Interviewer: The target is a bacterial ester cyclase, with this sequence: MTSYFKAIRSAFDDRSIRRGIIIAEGQLVACQTWIEGTFVREFTMSPAGPLPPNGRRVIFDLINIFRFDDQGRLVEEWVRTDYRSFLRQLGAEGR

The starting design is a 69-residue minibinder: MSEEEAEEYFRQMTEASLNGDDDRYVELAKEYREKQGGNPNAPLPDPQRPGESFEERIDRLIRLLWRIR

The two are predicted to dock like this:
């Protein structure tokens, strides 16, 4: 288990998830995802090193790709995000 | 983990999913992946739920995967 996702869950309160566009082709599904949370505890695993909380509502903007097999099992997940926007919202730009 | 143990995890995860028992599904999925050497891409069952649309299925998967990771 990666400590990055655990660190995210530990640093943010009132988390919510929204989905936007869904595109499906064969056994692949791609979608737009927004994960929101209030930054209220130290984020120890940020890309810029540990960051103190700033109390702001932060939006974690993602593109997900899911792969399914012939039996309908989820066999792969690919996730990408705009880390520049993320770090800016965390207050890391001036560091 | 033995083949029999892995099959039992899949059966229980499938049952939890079809019953709408998300907490149980997440718990089982975490245990299963840990026993697979912590593989974050170890396959997970996602049976079709009666009356669930494609969009609802994906929304559910996104929500549950964030809890599993």
């Amino acid at each position: 288990m990666t400590s990055y996702f655990k660190a995210i869950r530990s640093a943010f309160d009132d988390r919510s998830i929204r989905r936007g566009i869904i595109i499906a082709e064969g056994q692949l599904v791609a979608c737009q995802t927004w994960i929101e949370g209030t930054f209220v505890r130290e984020f120890t695993m940020s890309p810029a090193g540990p960051l103190p909380p700033n109390g702001r509502r932060v939006i974690f903007d993602l593109i997900n790709i899911f792969r399914f097999d012939d039996q309908g099992r989820l066999v792969e997940e690919w996730v990408r995000t705009d880390y520049r926007s993320f770090l800016r919202q965390l207050g890391a730009e001036g560091r | 983990m033995s083949e029999e143990e892995a099959e039992e995890y899949f059966r229980q995860m499938t049952e939890a999913s079809l019953n709408g028992d998300d907490d149980r599904y997440v718990e089982l999925a975490k245990e299963y992946r840990e026993k697979q050497g912590g593989n974050p891409n170890a396959p997970l069952p996602d049976p079709q739920r009666p009356g669930e649309s494609f969009e609802e299925r994906i929304d559910r998967l996104i929500r549950l995967l964030w809890r599993i990771r």

Where do they meet?

Designer: The binder's third helix lies across a largely hydrophobic surface of target strands and a helix, while a binder loop runs beside target residues 72 to 77. Every structure here is computed rather than measured, and each effect reflects how a prediction rates the interface.

Interviewer: What does W66M do, near the end of the third helix?

Designer: Computed binding goes down. The tryptophan rests against target F5, I8, I17, I35, F60 and L62, and with methionine the binder has no reliable placement. A flexible chain probably fills this hydrophobic pocket less well than a broad ring.

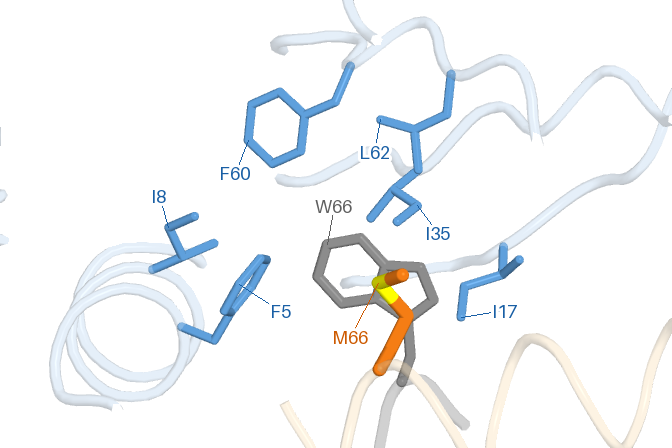
W66M beside target F5, I8, I17 and I35, with the old side chain gray, the new one orange and target residues blue. The close-ups each come from a single predicted structure, whose polar contacts are dashed; the text goes by what most predictions agree on, which may be fewer bonds.

Interviewer: And R69L, at the binder's tail?

Designer: It is expected to hurt. Leucine still touches target F5, but loses arginine's salt bridge to target E77 and the backbone hydrogen bond to target R9. Those polar links may be what it misses.

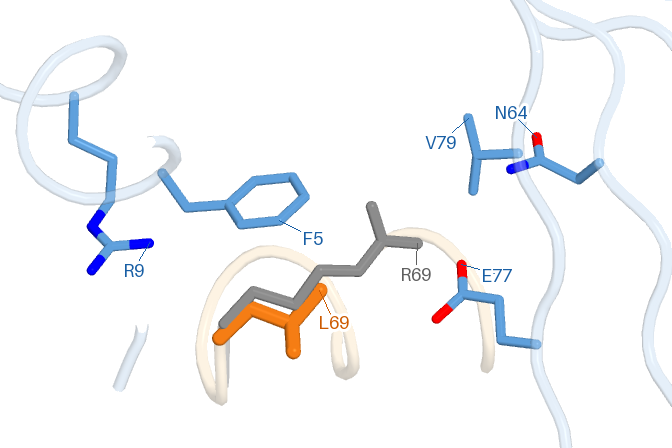
R69L with target F5, R9 and E77.

Interviewer: How about L61Y with I68T, both in the third helix?

Designer: Computed binding drops sharply. Binder L61 lies against target F68, while binder I68 has no lasting contact, and the variant's position is uncertain. Tyrosine may crowd the interface, or threonine may weaken the helix.

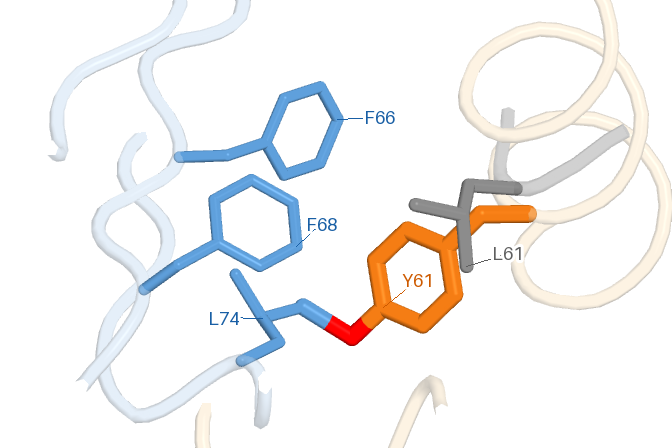
L61Y with target F66, F68 and L74.

Interviewer: What happens with W66F?

Designer: Computed binding goes up, making this the best design so far. Phenylalanine keeps target F5, I8, I17 and I35 and the backbone bond to R9, trading contact with F60 and L62 for R9 and R15. Binder R33 and L65 also reach target E77. The smaller ring seems to seat well while keeping a flat hydrophobic face.

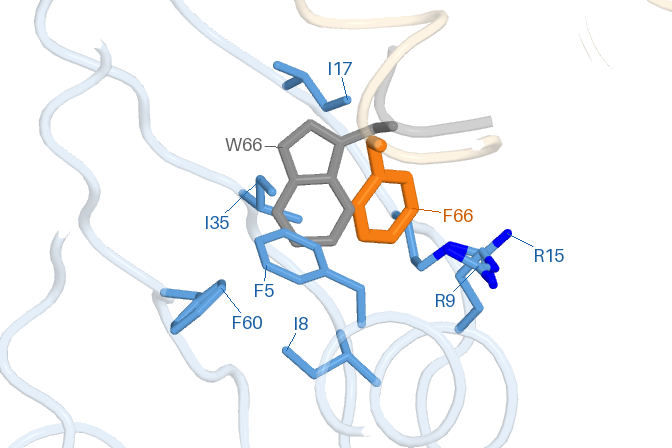
W66F with target F5, I8, R9, R15, I17 and I35.

Interviewer: Building on that, what about P45A in the loop, with F66Y?

Designer: The pair is expected to hurt badly. Binder P45 only grazed target R73, whereas binder F66 filled the pocket, and now no dependable complex emerges. Burying a hydroxyl could be costly, but so could losing proline's stiffness.

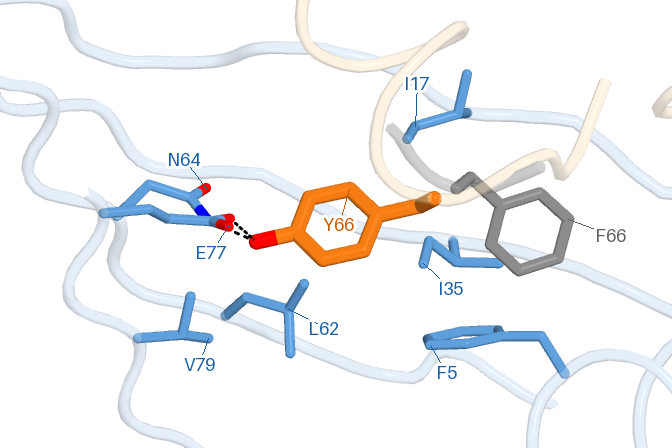
F66Y with target F5, I17, I35 and L62.

Interviewer: And the loop replacement P43L, with R69I?

Designer: Computed binding falls a long way. Binder P43 sat on target V75, and binder R69 had polar links to target R9, N64 and E77. The variant has no settled placement, so I can't tell which change matters more.

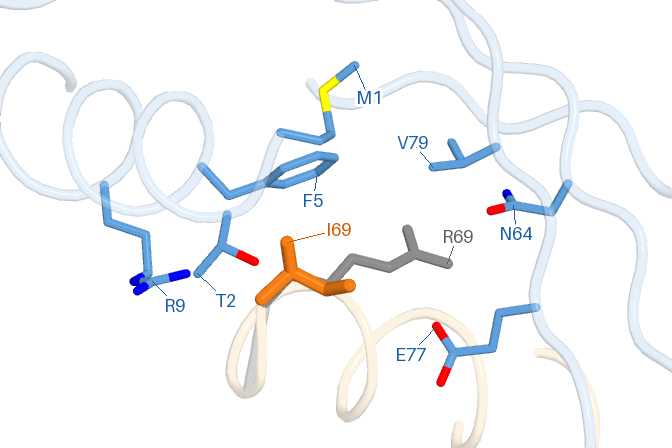
R69I, laid onto the earlier design's pose, with target F5, R9, N64 and E77.

Interviewer: What of F10Q, in the first helix, with R69F?

Designer: Computed binding holds about level, so the W66F design stays. Glutamine mostly lets go of target R73. The new phenylalanine loses the links to target N64 and E77, but keeps the backbone bond to R9 and spreads over M1, T2 and F5. That added surface may offset the losses.

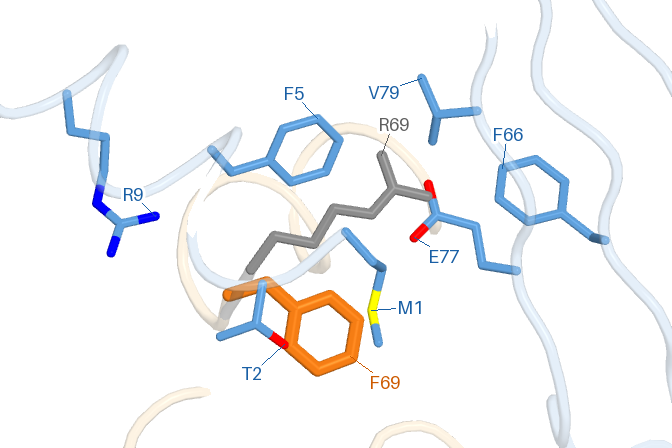
R69F with target M1, T2, F5 and R9.

Interviewer: How does L44Y fare, in the loop?

Designer: It is expected to hurt. The backbone hydrogen bond to target L74 survives, but tyrosine adds no packing. Binder I58 gains target F68, while binder R33 and L65 lose target E77 and binder I62 loses target C31. The previous variant tolerated those same losses, so they don't settle the cause.

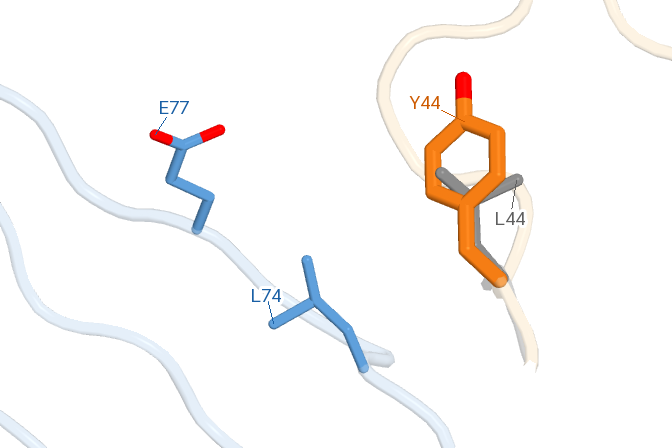
L44Y with target L74 and E77.

Interviewer: And E55V with I62M, along the third helix?

Designer: Computed binding goes down steeply. Position 55 only brushes target R19 either way, and methionine keeps isoleucine's contacts with target R19, C31 and F66 while adding T33. The contacts don't explain this drop.

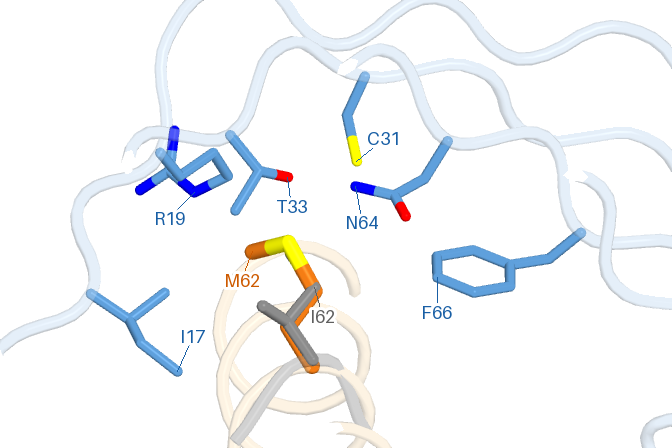
I62M with target R19, C31, T33 and F66.

Interviewer: What about R33K in the second helix, D46E in the loop and R57L in the third helix?

Designer: Together they lower computed binding. Lysine doesn't keep the salt bridge to target E77, and the light touches of positions 46 and 57 around target F68 and G72 dwindle. New polar links from binder E7 to target R73 and binder R63 to target I17 apparently don't compensate.

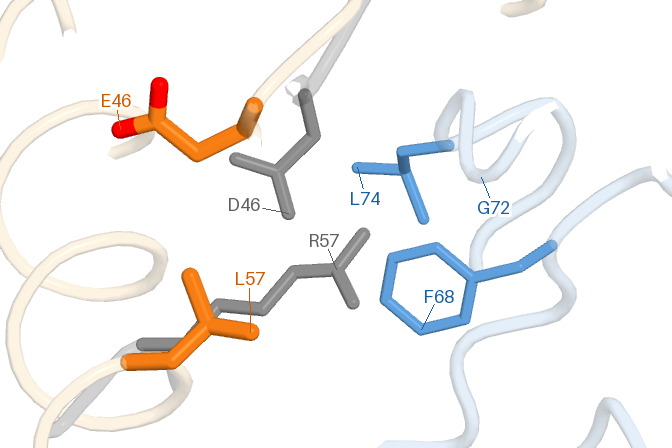
D46E and R57L with target F68, G72 and L74.

Interviewer: What follows from L61T and L65N, a helical turn apart?

Designer: They are expected to hurt greatly. The leucines covered target F66, F68 and L74, and without them the binder finds no clear position. Small polar side chains are probably poor partners for that greasy patch.

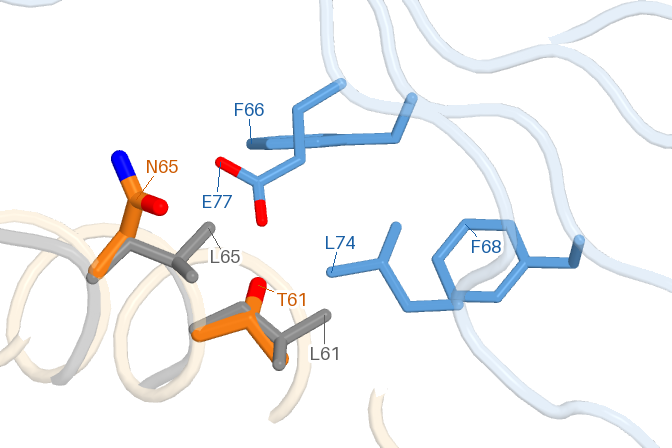
L65N and L61T, laid onto the earlier design's pose, with target F66, F68 and L74.

Interviewer: And R33N, I62Y and R69Y together?

Designer: Computed binding plunges. Both arginines that paired with target E77 are gone, and a bulky ring replaces the isoleucine against target R19, C31 and F66. Crowding or lost charge pairing could contribute, but the predicted complex is too uncertain to say.

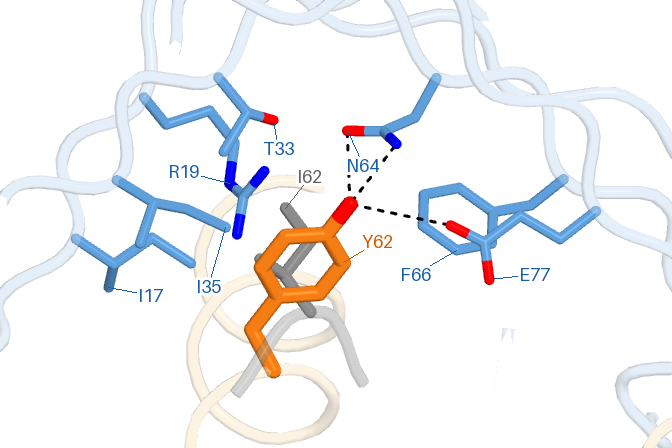
I62Y with target I17, R19, T33 and F66.

Interviewer: What does F66I do alone?

Designer: It sends computed binding far down. The ring's fit among target F5, I8, I17 and I35 gives way to no trustworthy placement. Taken with methionine, this suggests the pocket needs an aromatic shape as well as hydrophobicity.

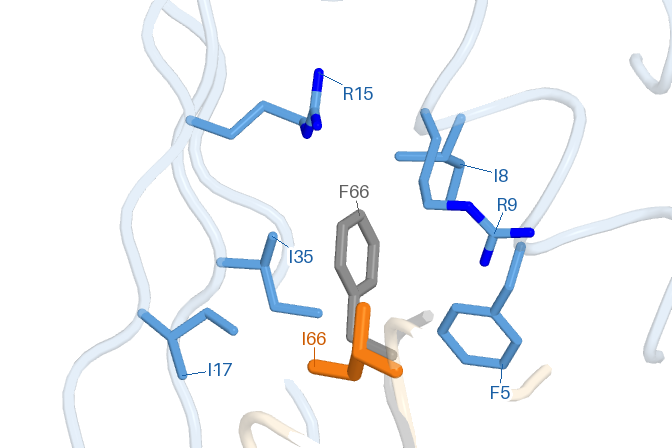
F66I with target F5, I8, I17 and I35.

Interviewer: How about P40F and L44F in the loop, with F66Y?

Designer: That combination is expected to hurt. Position 40 loses its faint touch on target E77, though binder F44 adds packing on target L74. Tyrosine stays in the pocket, but no longer packs against target I8, R9 or R15. That looser fit may matter, although the three effects can't be separated.

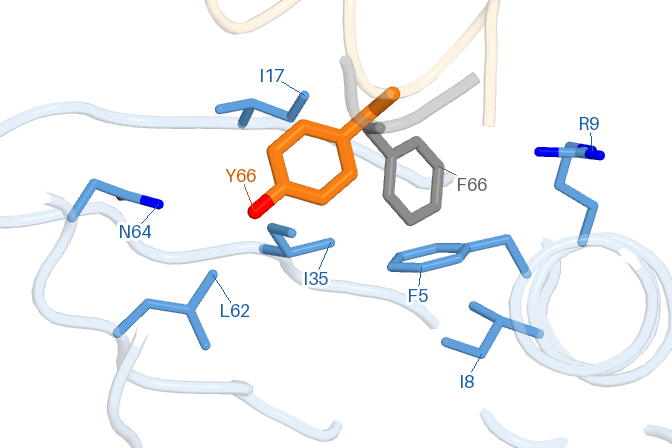
F66Y with target F5, I8, R9, I17 and I35.

Interviewer: And L44I with F66W?

Designer: Computed binding rises, and this becomes the best design so far. Isoleucine keeps the backbone bond to target L74 and also packs against it, while tryptophan covers target F5, I8, I17 and I35. This is simply the starting design plus L44I, so that replacement accounts for the gain over the start. Its branched side chain may suit an extended backbone beside the target strand.

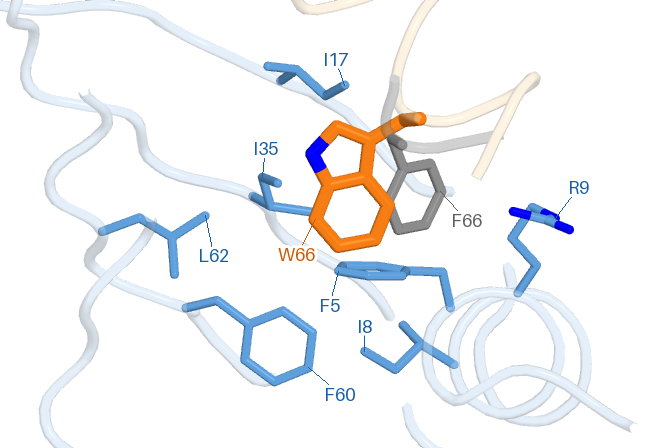
F66W with target F5, I8, I17 and I35.

Interviewer: From there, what do L65N and R69W give?

Designer: A large fall in computed binding. Binder L65 lay on target F66 and L74, binder R69 paired with target E77, and the variant can't be placed with confidence. Both variants containing L65N fare badly, hinting that this position needs hydrophobicity, though neither isolates it.

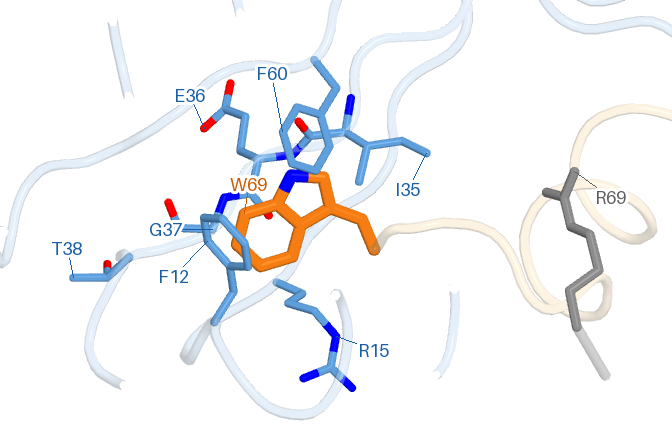
R69W, laid onto the earlier design's pose, with target F12, R15, I35 and F60.

Interviewer: What about F10I?

Designer: Computed binding declines. Phenylalanine lay against target R73, and isoleucine makes no consistent contact. A ring probably offers arginine better reach and a flatter face. Glutamine's neutral result here came alongside R69F, which may have masked a cost.

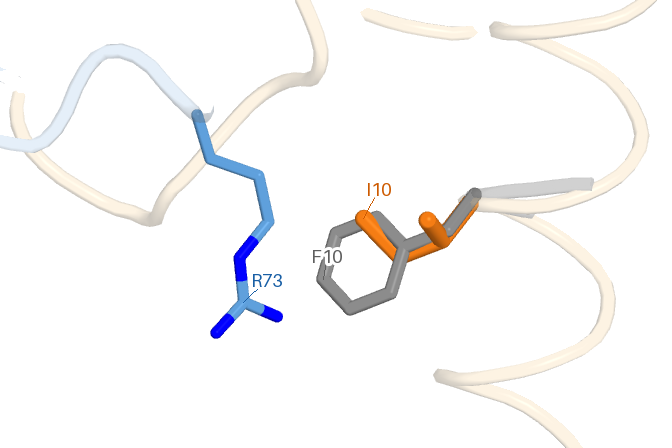
F10I with target R73.

Interviewer: And W66F, R67K and R69N?

Designer: They are expected to help, and are carried forward. Phenylalanine again adds packing on target R9 and R15, while lysine, like arginine, only skims R9. Asparagine swaps the salt bridge to target E77 for a hydrogen bond, keeps F5 and the backbone bond to R9, and adds T2. W66F helped alone earlier, but here the credit can't be divided.

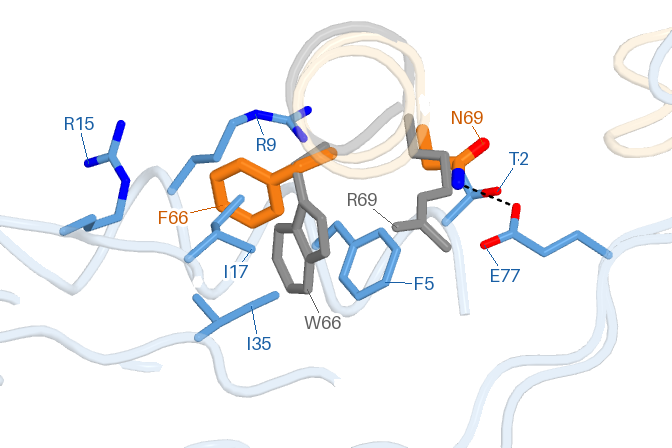
W66F and R69N with target T2, F5, R9, R15 and E77.

Interviewer: Which design comes out best overall?

Designer: That one, carrying L44I, W66F, R67K and R69N. Its computed binding is far above the start's, and its interface is confidently predicted. Its sequence is: MSEEEAEEYFRQMTEASLNGDDDRYVELAKEYREKQGGNPNAPIPDPQRPGESFEERIDRLIRLLFKIN

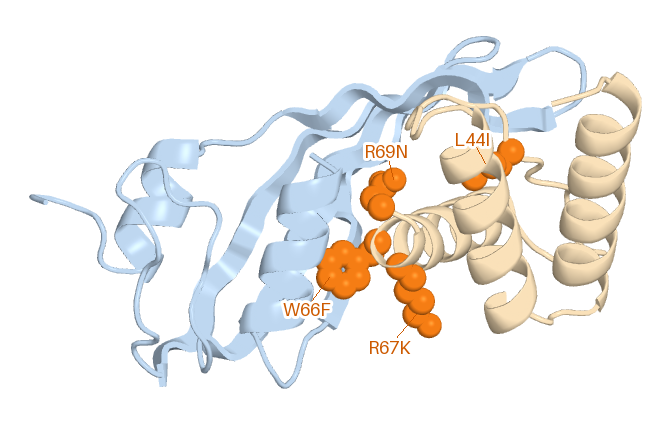
The final complex, with the target pale blue, the binder pale orange and side chains that differ from the start as orange spheres.

Interviewer: So what does this target want from a binder?

Designer: The predictions favor phenylalanine or tryptophan at binder position 66, in the pocket of target F5, I8, I17 and I35. They favor keeping the hydrophobic stripe of binder F54, I58, L61, I62 and L65 across target I22, V29, F66, F68 and L74, with binder D59 paired to target R19.

At the edges, they favor isoleucine at binder 44 against target L74, and a ring at binder 10 against target R73. Binder 69 needn't be charged: the best design has asparagine there, bonding to target R9 and E77.

They argue against methionine or isoleucine at binder 66, tyrosine at 44, isoleucine at 10 and leucine at 69. Less certainly, since these came in combinations, they discourage tyrosine at 61, 62 or 66, small polar residues at 61 and 65, and replacing the loop's prolines.